# Designing a minibinder against a thioesterase domain

The residue that catches the eye at this site is an arginine that follows three glycines and has a second arginine right behind it. It sits in a loop at the edge of a set of β-strands on the target, a thioesterase domain-containing protein from Alphaproteobacteria. The binder is a helical, 94-residue minibinder.

Target sequence: MQNDHDTAFAAAYPFQSLLGFRKTLFEKGRARFELEIRDAHLNLVGIPHGGVYSSMLDSALGAAGCFGGGDRILPAVTLTLNTSFLGQPKGTRLIAEGRVVGGGRRIYFSEGDIRDDLGNLLVRASGTFRLLG

Starting binder: DDDDNDDLFLELLRQFRKLADPSTLRVVLREVEKDKDQEDVYAMAAFMGQDPAMRDEVREVLNDEDLDDEEKVERLLELMEEWLDEEEERERNQ

Co-folded model of the target and the binder:
């Protein structure tokens, strides 16, 4: 457990690694994750599974409020996540961005979206999160 | 073209906030009620006050100079609970 905890602070957490998306921006109030679309991500009709989009947005919206300075990630849990699936990708890469839009001491609210690498809007989301500790 | 996309996004966002499940928002309210932290209560009230149905009541409480912060916290918790009760009633009637 101690080794897993140290690994989580220094590297991508296991679910992020399983799906293959990378954090490409992490700062106070904002986070971005990117994913190269692979066959393993696709549903029966050949587009990314809704769960892939939701996972990226949960990570981006949640991480937006988790910045602890430098590489530190403040632990948080998702309380609510609401998504709208608006389009299909025409590019090869998904870009999820999250931003904090309000909050108090432990509760924060984030909004975000996913676009493909051509700029097409694919998904919108909002969510509520609670910092632990 | 970009303005049209932004307008559609804002409208969809409003619809999702309005259509958000009151029972999941009650989970957030229960988390806030555990210690009634002023910053958390004000933040939740501001979030819910984006809904026009609640906006004026939230503003009225926050701007009431006769209430101290503890009184504002208790009043906002009551408003949020009343609003969620009303939304759950509306969902049952649909």
């Amino acid at each position: 457990m101690q080794n897993d905890h140290d690994t989580a602070f220094a590297a991508a957490y296991p679910f992020q690694s399983l799906l293959g998306f990378r954090k490409t921006l992490f700062e106070k109030g904002r986070a971005r994750f990117e994913l190269e679309i692979r066959d393993a991500h696709l549903n029966l009709v050949g587009i990314p599974h809704g769960g892939v989009y939701s996972s990226m947005l949960d990570s981006a919206l949640g991480a937006a409020g988790c910045f602890g300075g430098g590489d530190r990630i403040l632990p948080a849990v998702t309380l609510t996540l609401n998504t709208s699936f608006l389009g299909q990708p025409k590019g090869t890469r998904l870009i999820a961005e999250g931003r904090v839009v309000g909050g108090g001491r432990r509760i924060y609210f984030s909004e975000g979206d996913i676009r493909d690498d051509l700029g097409n809007l694919l998904v919108r989301a909002s969510g509520t999160f609670r910092l632990l500790g | 073209d970009d303005d049209d996309n932004d307008d559609l996004f804002l409208e969809l966002l409003r619809q999702f906030r309005k259509l958000a499940d009151p029972s999941t928002l009650r989970v957030v309210l229960r988390e806030v009620e555990k210690d009634k932290d002023q910053e958390d209560v004000y933040a939740m009230a501001a979030f819910m006050g984006q809904d026009p149905a609640m906006r004026d009541e939230v503003r009225e409480v926050l701007n009431d100079e006769d209430l101290d912060d503890e009184e504002k916290v208790e009043r906002l918790l009551e408003l949020m609970e009343e609003w969620l009760d009303e939304e759950e009633e509306r969902e049952r009637n649909q």

Nothing here has been assayed: the structures and all effects on binding are model predictions. Every change is in the binder, and each mutant is built on and compared with the best design so far, the current lead.

## The binder's first three helices

The first mutant is R17W+E31R+E39L, with one change in each of helices 1, 2 and 3. The starting design has no reliable docked position, so the old residues have no known partners. The way I see it, this is a predicted loss for binding. The mutant can't be placed either, so no contacts explain the result, and the start remains the lead.

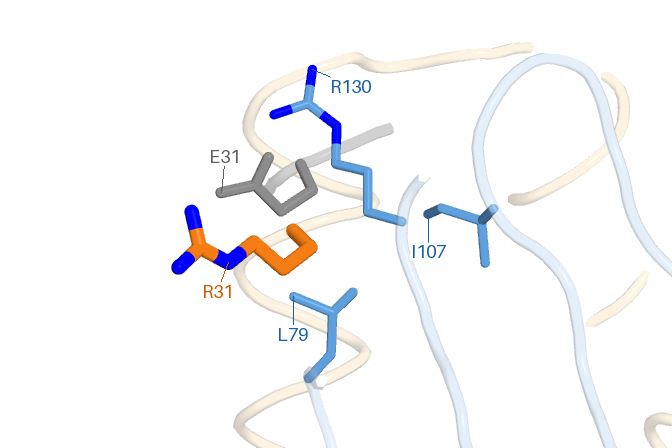
E31R near target L79, I107 and R130, with the old side chain gray, the new one orange and target residues blue. Throughout, dashed lines are the polar contacts of just the one model drawn; a bond that most other predictions lack is treated as absent in the text.

V32W+F47L enlarges a side chain in helix 2 and trims one in helix 3, neither with an assignable contact. The prediction places it below the current lead. The binding mode stays unresolved, and the two changes can't be separated.

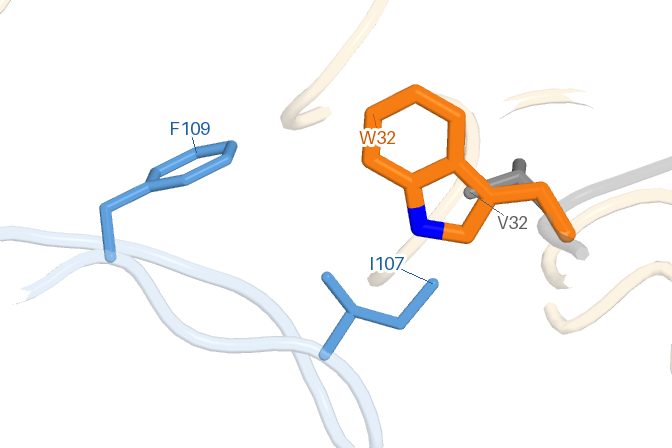
V32W beside target I107 and F109.

L13M+A43E puts a flexible methionine in helix 1 and an acid in helix 3, again at positions with no established partner. Its affinity is estimated to be lower than the lead's. With the docking still uncertain, I can't offer a structural reason.

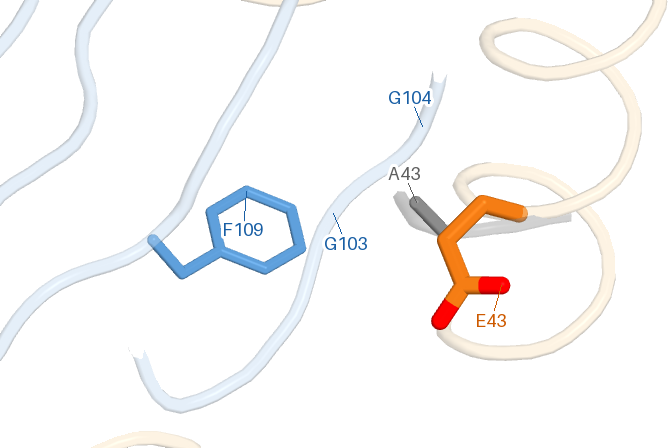
A43E with target G103, G104 and F109.

R17L+E31P removes a charge from each of the first two helices, where contacts are still undefined. In the model, this binder underperforms the lead. It also fails to settle on the target. Proline can disrupt a helix, but the other mutant that changes these two positions falls short without one.

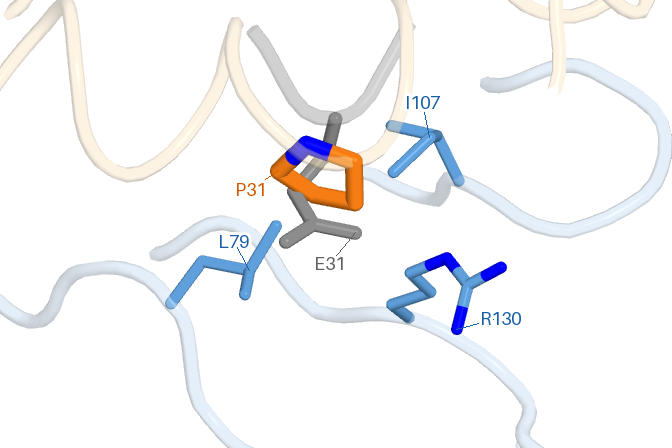
E31P near target L79, I107 and R130.

L19Q replaces a helix 1 leucine, also without a known partner, with a polar amide. Binding is expected to increase greatly, and this becomes the current lead. The binder now has a defined position, in which Q19 just grazes target N82. That light contact hardly explains so large a gain, though glutamine plausibly suits a polar patch better than leucine does.

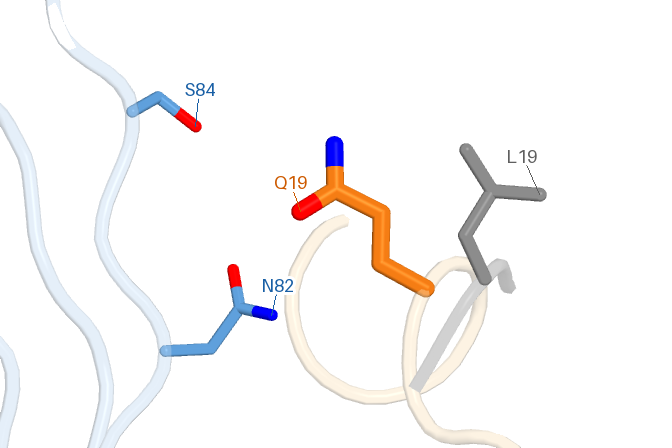
L19Q next to target N82 and S84.

## The arginine loop and the neighbouring strands

Next comes L12F+D40E. In helix 1, L12 rests against target E111. In helix 3, D40 nestles against target R105, R106 and I107 and hydrogen-bonds to the backbone of all three. I read this as a large predicted loss for binding. The defined pose disappears. A short aspartate is well suited to gathering backbone NH groups, and an extra methylene may spoil the fit, but the bulkier F12 could also be responsible.

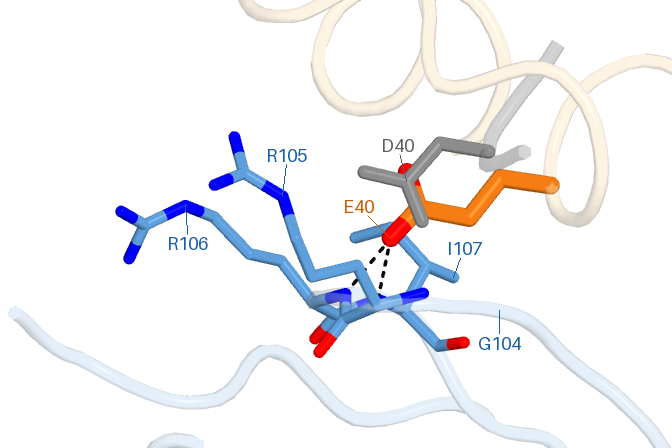
D40E at target G104, R105, R106 and I107.

In A20M+T24Q+A43G, the loop residue A20 has no lasting contact, T24 in helix 2 leans on target T80, and A43 in helix 3 lies against target G103. The model puts the mutant above the lead, and all three changes carry forward.

M20 now brushes target T80, N82 and T128, Q24 keeps T80 and hydrogen-bonds to N82, and G43 only skims G103 and F109. Elsewhere, binder Q19 gains a hydrogen bond to target S126, binder F16 meets target V101, and binder V28 meets target F109, while binder V27 loses its packing with target T80. Longer side chains reaching the polar strands are a likely benefit, although no single change can take the credit.

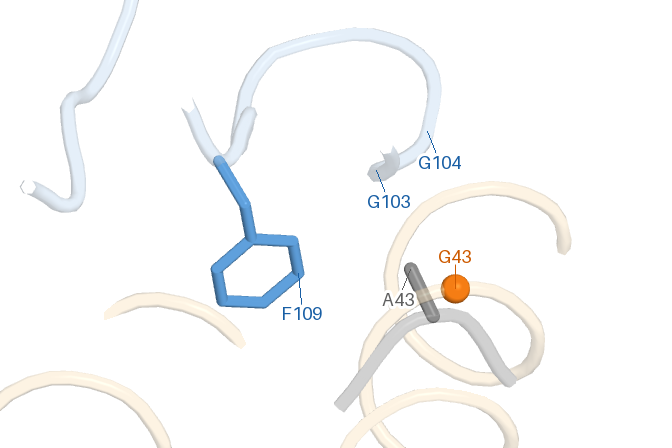
A43G with target G103, G104 and F109.

D35E+E39P alters two acids. D35 in helix 2 forms salt bridges with target R106 and R130, and E39 in helix 3 lies along target G104 and R105. Affinity is estimated to be far lower than the lead's. The binder no longer docks convincingly. Since E35 keeps its charge, I suspect its longer reach, a proline distorting helix 3, or both.

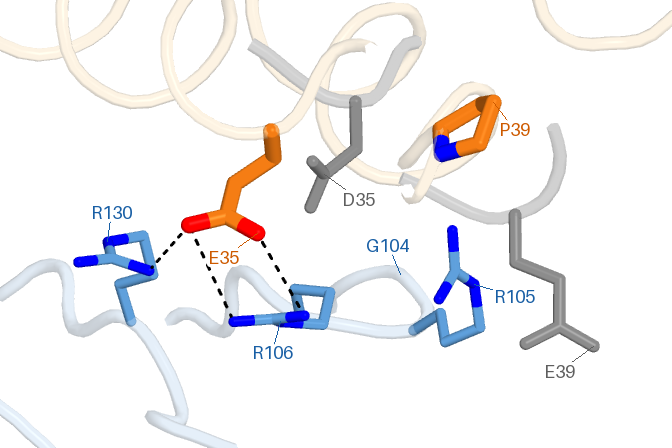
D35E and E39P among target G104, R105, R106 and R130.

L12Y+V27W+F47T spans three helices. L12 lightly contacts target R99 and E111, V27 grazes target L79, and F47 sits on target F109. This binder is predicted to underperform the lead badly.

W27 does pack against target L79 and hydrogen-bond to its backbone, but Y12 only skims target E111 and T47 hardly reaches F109. Binder V28 loses F109 too, and binder Q19 trades its hydrogen bond to target S126 for simple packing. Uncovering the F109 ring may cost more than the tryptophan brings.

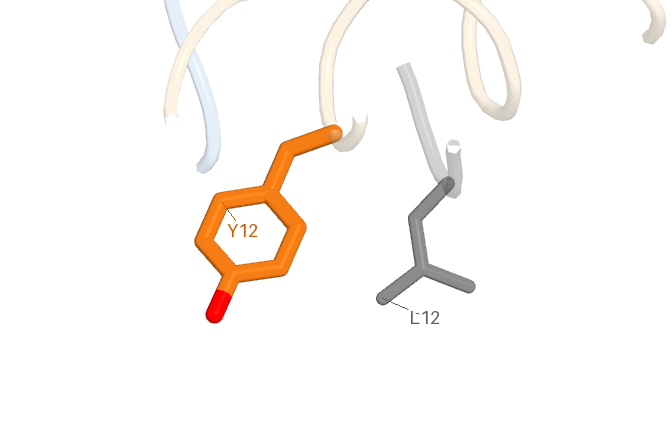
L12Y, with the old binder laid onto the new pose and no target residue close enough to draw.

E31L changes a helix 2 glutamate that rests on target L79 and holds target R130 through both a salt bridge and a backbone hydrogen bond. Binding is expected to decrease. L31 keeps only the L79 contact, and binder F16, V28 and V32 lose their packing against target V101, F109 and I107, respectively. The spread of those losses suggests a shift in how the binder sits.

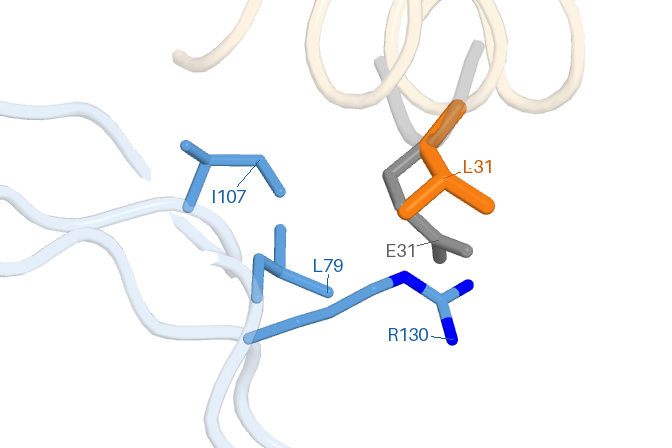
E31L beside target L79, I107 and R130.

Q24I+D40E changes the glutamine that touches target T80 and hydrogen-bonds to N82, along with the aspartate that grips the target backbone from R105 to I107. To my eye, the prediction is a heavy loss for binding. No dependable pose remains. Isoleucine can't make the glutamine's side-chain hydrogen bond, and glutamate may fit the loop less well, so both are suspects.

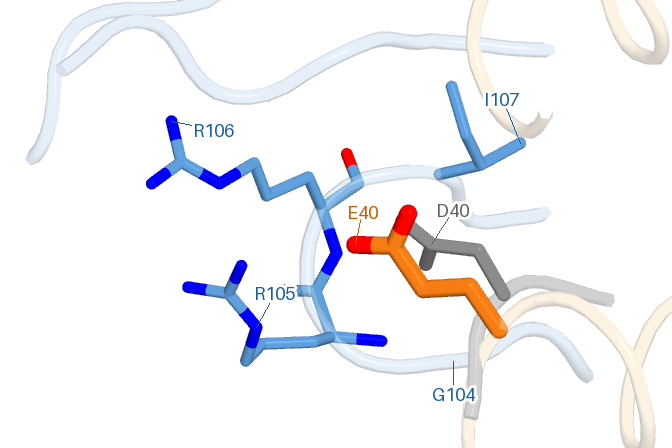
D40E with target G104, R105, R106 and I107, the variant laid onto the earlier design's pose.

In L13E+D35I, L13 of helix 1 covers target V101, and D35 pairs with target R106 and R130. The calculation ranks it far below the lead. E13 has no stable partner, while I35 lies against target R106, I107 and R130 without the salt bridges. Binder M20 picks up target F109, but binder F16 loses target V101, F109 and G127. The chemistry looks mismatched at both spots, with an acid offered to a valine and a hydrocarbon to arginines.

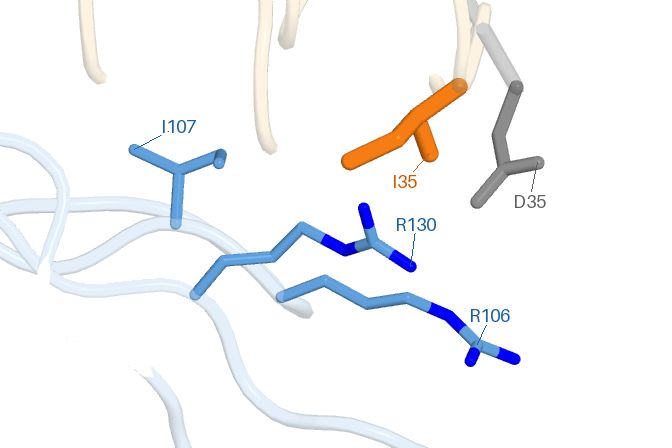
D35I against target R106, I107 and R130.

L12R+D40E replaces the leucine that brushes target R99 and E111 and again lengthens the loop-binding aspartate. The estimated affinity is much lower than the lead's.

R12 reaches target V101 and forms a salt bridge with E111, but it also brings a positive charge close to R99. E40 keeps all three backbone hydrogen bonds, so glutamate can make them. Binder F16 gains target S110, while binder V28 and D37 lose their packing with target F109 and R105, respectively. Repulsion or an altered fit at the loop could be the cause. D40E appears in each of three heavy predicted losses, but never alone.

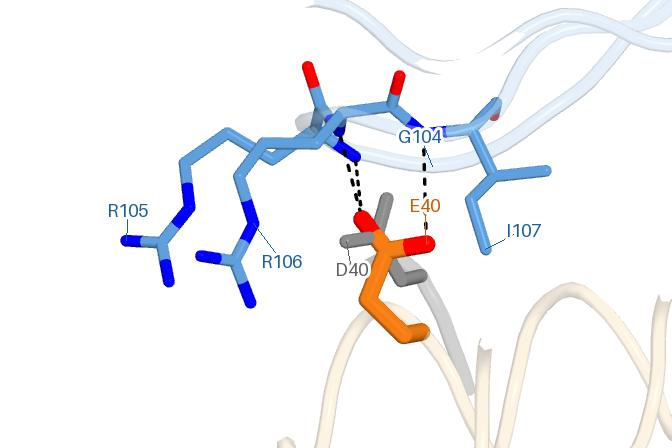
D40E facing target G104, R105, R106 and I107.

E31T puts a short, β-branched residue in place of the glutamate that contacts target L79 and R130. The binder is modelled as underperforming the lead. T31 touches target L79, I107 and R130, but the salt bridge and backbone hydrogen bond are gone. The same three contacts elsewhere vanish as with E31L, which again suggests a change in seating.

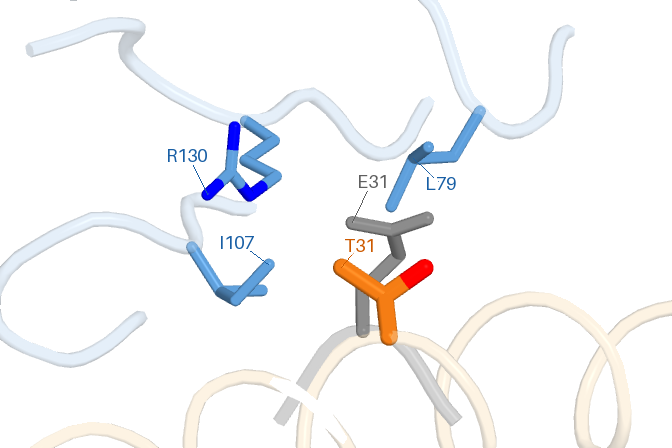
E31T beside target L79, I107 and R130.

## The F109 face and its surroundings

F16V+F47L shrinks two aromatics. F16 in helix 1 spreads over target V101, F109, E111, S126 and G127, and F47 sits on target F109. Binding is expected to increase, so this becomes the current lead.

V16 keeps only target S126, and L47 still covers F109. Binder L12 now packs properly against target R99 and E111, as does binder Q19 against target N82, though binder V28 and V32 come away from target F109 and I107. Less bulk may let helix 1 settle closer to the strands. Neither change is tested alone, and F47L fell short alongside V32W in the starting design.

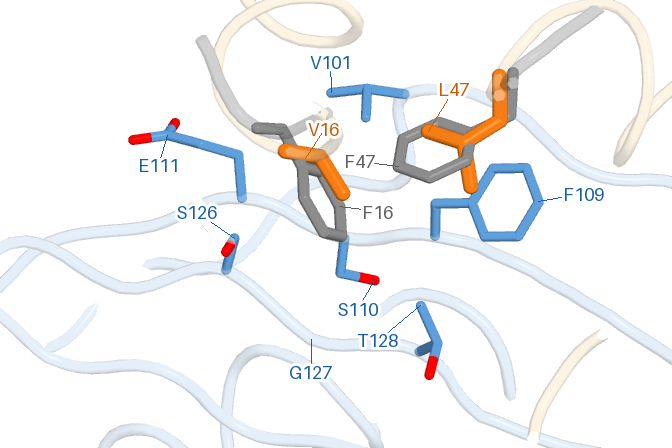
F16V and F47L with target V101, F109, S110, E111, S126, G127 and T128.

D40F swaps in an aromatic ring for the aspartate that touches target R106 and I107 and hydrogen-bonds to the backbone from R105 to I107. My reading is a large predicted loss for binding. The binder loses its defined position, and this time only one change can be responsible. Phenylalanine can't replace those hydrogen bonds and probably crowds the loop as well.

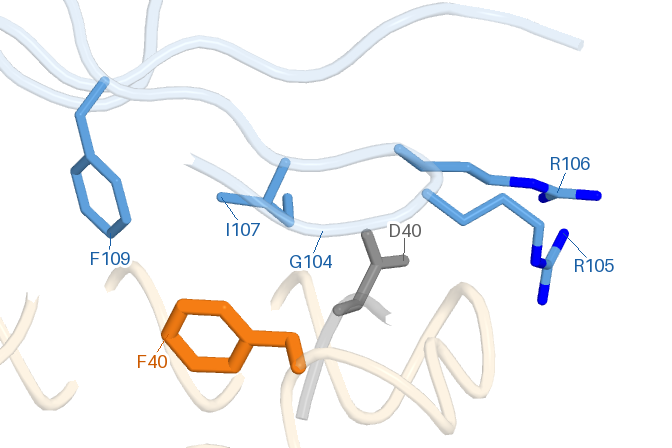
D40F with target G104, R105, R106, I107 and F109.

In M44F+L62A, M44 of helix 3 just reaches target F109, and L62 of helix 4 has no regular target contact. The prediction places it level with the lead, which stays unchanged. F44 packs more fully against F109, and A62 remains off the interface. Extra coverage may add little when binder L47 is already there.

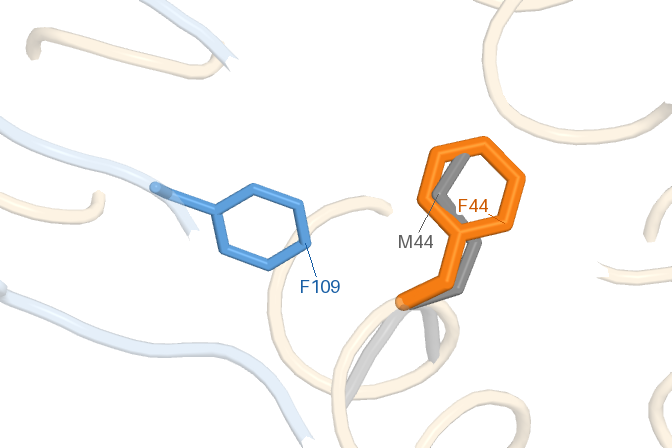
M44F next to target F109.

D3A+D21S+E31A removes three acids. D3 in helix 1 and D21 in a loop have no steady partners, while E31 touches target L79 and forms a salt bridge with R130. Affinity is estimated to be close to the lead's, and the changes aren't kept.

A3 and S21 make no lasting contacts, A31 skims target L79, I107 and R130, and binder Q19 loses its hydrogen bond to target S126. So the salt bridge looks dispensable here. Leucine and threonine may have fitted less well than alanine, or the difference may come from the newer lead and the accompanying changes.

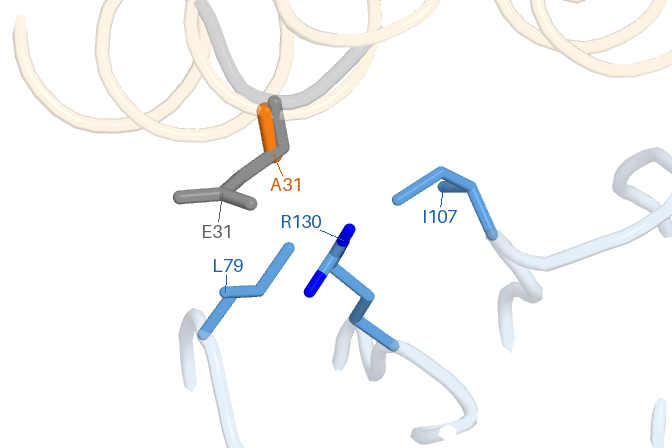
E31A near target L79, I107 and R130.

L79I changes the binder's own L79, in helix 5, which has no consistent contact with the target. In the model it performs like the lead and isn't carried forward. I79 also stays off the interface, although binder V28 gains a contact with target L79. That is unsurprising for a conservative swap away from the site.

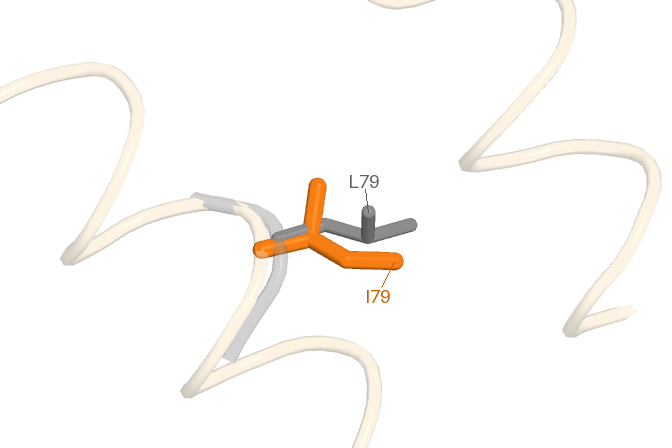
Binder L79I, with no target residue close enough to draw.

## The whole interface

The best design overall is the start plus F16V+L19Q+A20M+T24Q+A43G+F47L. It is predicted to bind far better than the start, and its modelled interface is confident.

Final binder: DDDDNDDLFLELLRQVRKQMDPSQLRVVLREVEKDKDQEDVYGMAALMGQDPAMRDEVREVLNDEDLDDEEKVERLLELMEEWLDEEEERERNQ

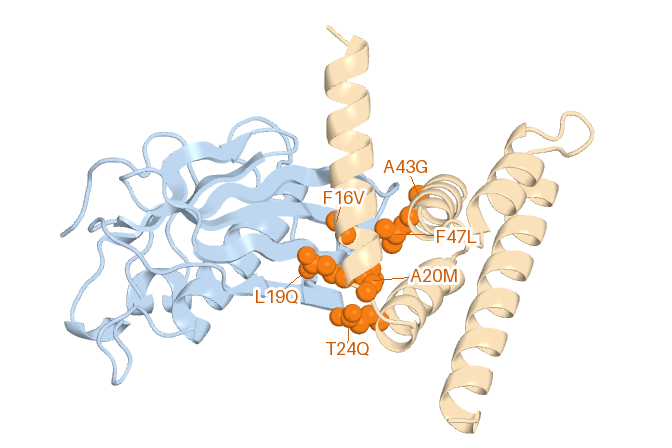
The whole final complex, with the target pale blue, the binder pale orange and side chains that differ from the start as orange spheres.

At the target's arginine loop, the predictions favor acids. Binder D40 hydrogen-bonds to the backbone of target R105, R106 and I107, binder D35 and D37 pair with target R106 and R105, respectively, and binder E39 lies along target G104 and R105. Keep both 35 and 40 as aspartate, bearing in mind that only D40F tests either position alone. Binder E31 adds a salt bridge to target R130, but that looks less essential.

On the polar strands, the predictions favor glutamines. Binder Q19 hydrogen-bonds to target S126 and binder Q24 to target N82, while binder M20 and V28 rest on target T128. L19Q is the only improvement traced to a single change.

For the rest of the face, they favor moderately sized aliphatic side chains: binder L12 and L13 over target V101, binder V16 against target S126, and binder L47 on target F109.

Avoid phenylalanine at binder position 40, and be wary of leucine or threonine at 31. On weaker evidence from combined changes, also avoid aromatics or arginine at 12, an acid at 13, proline at 39 and threonine at 47.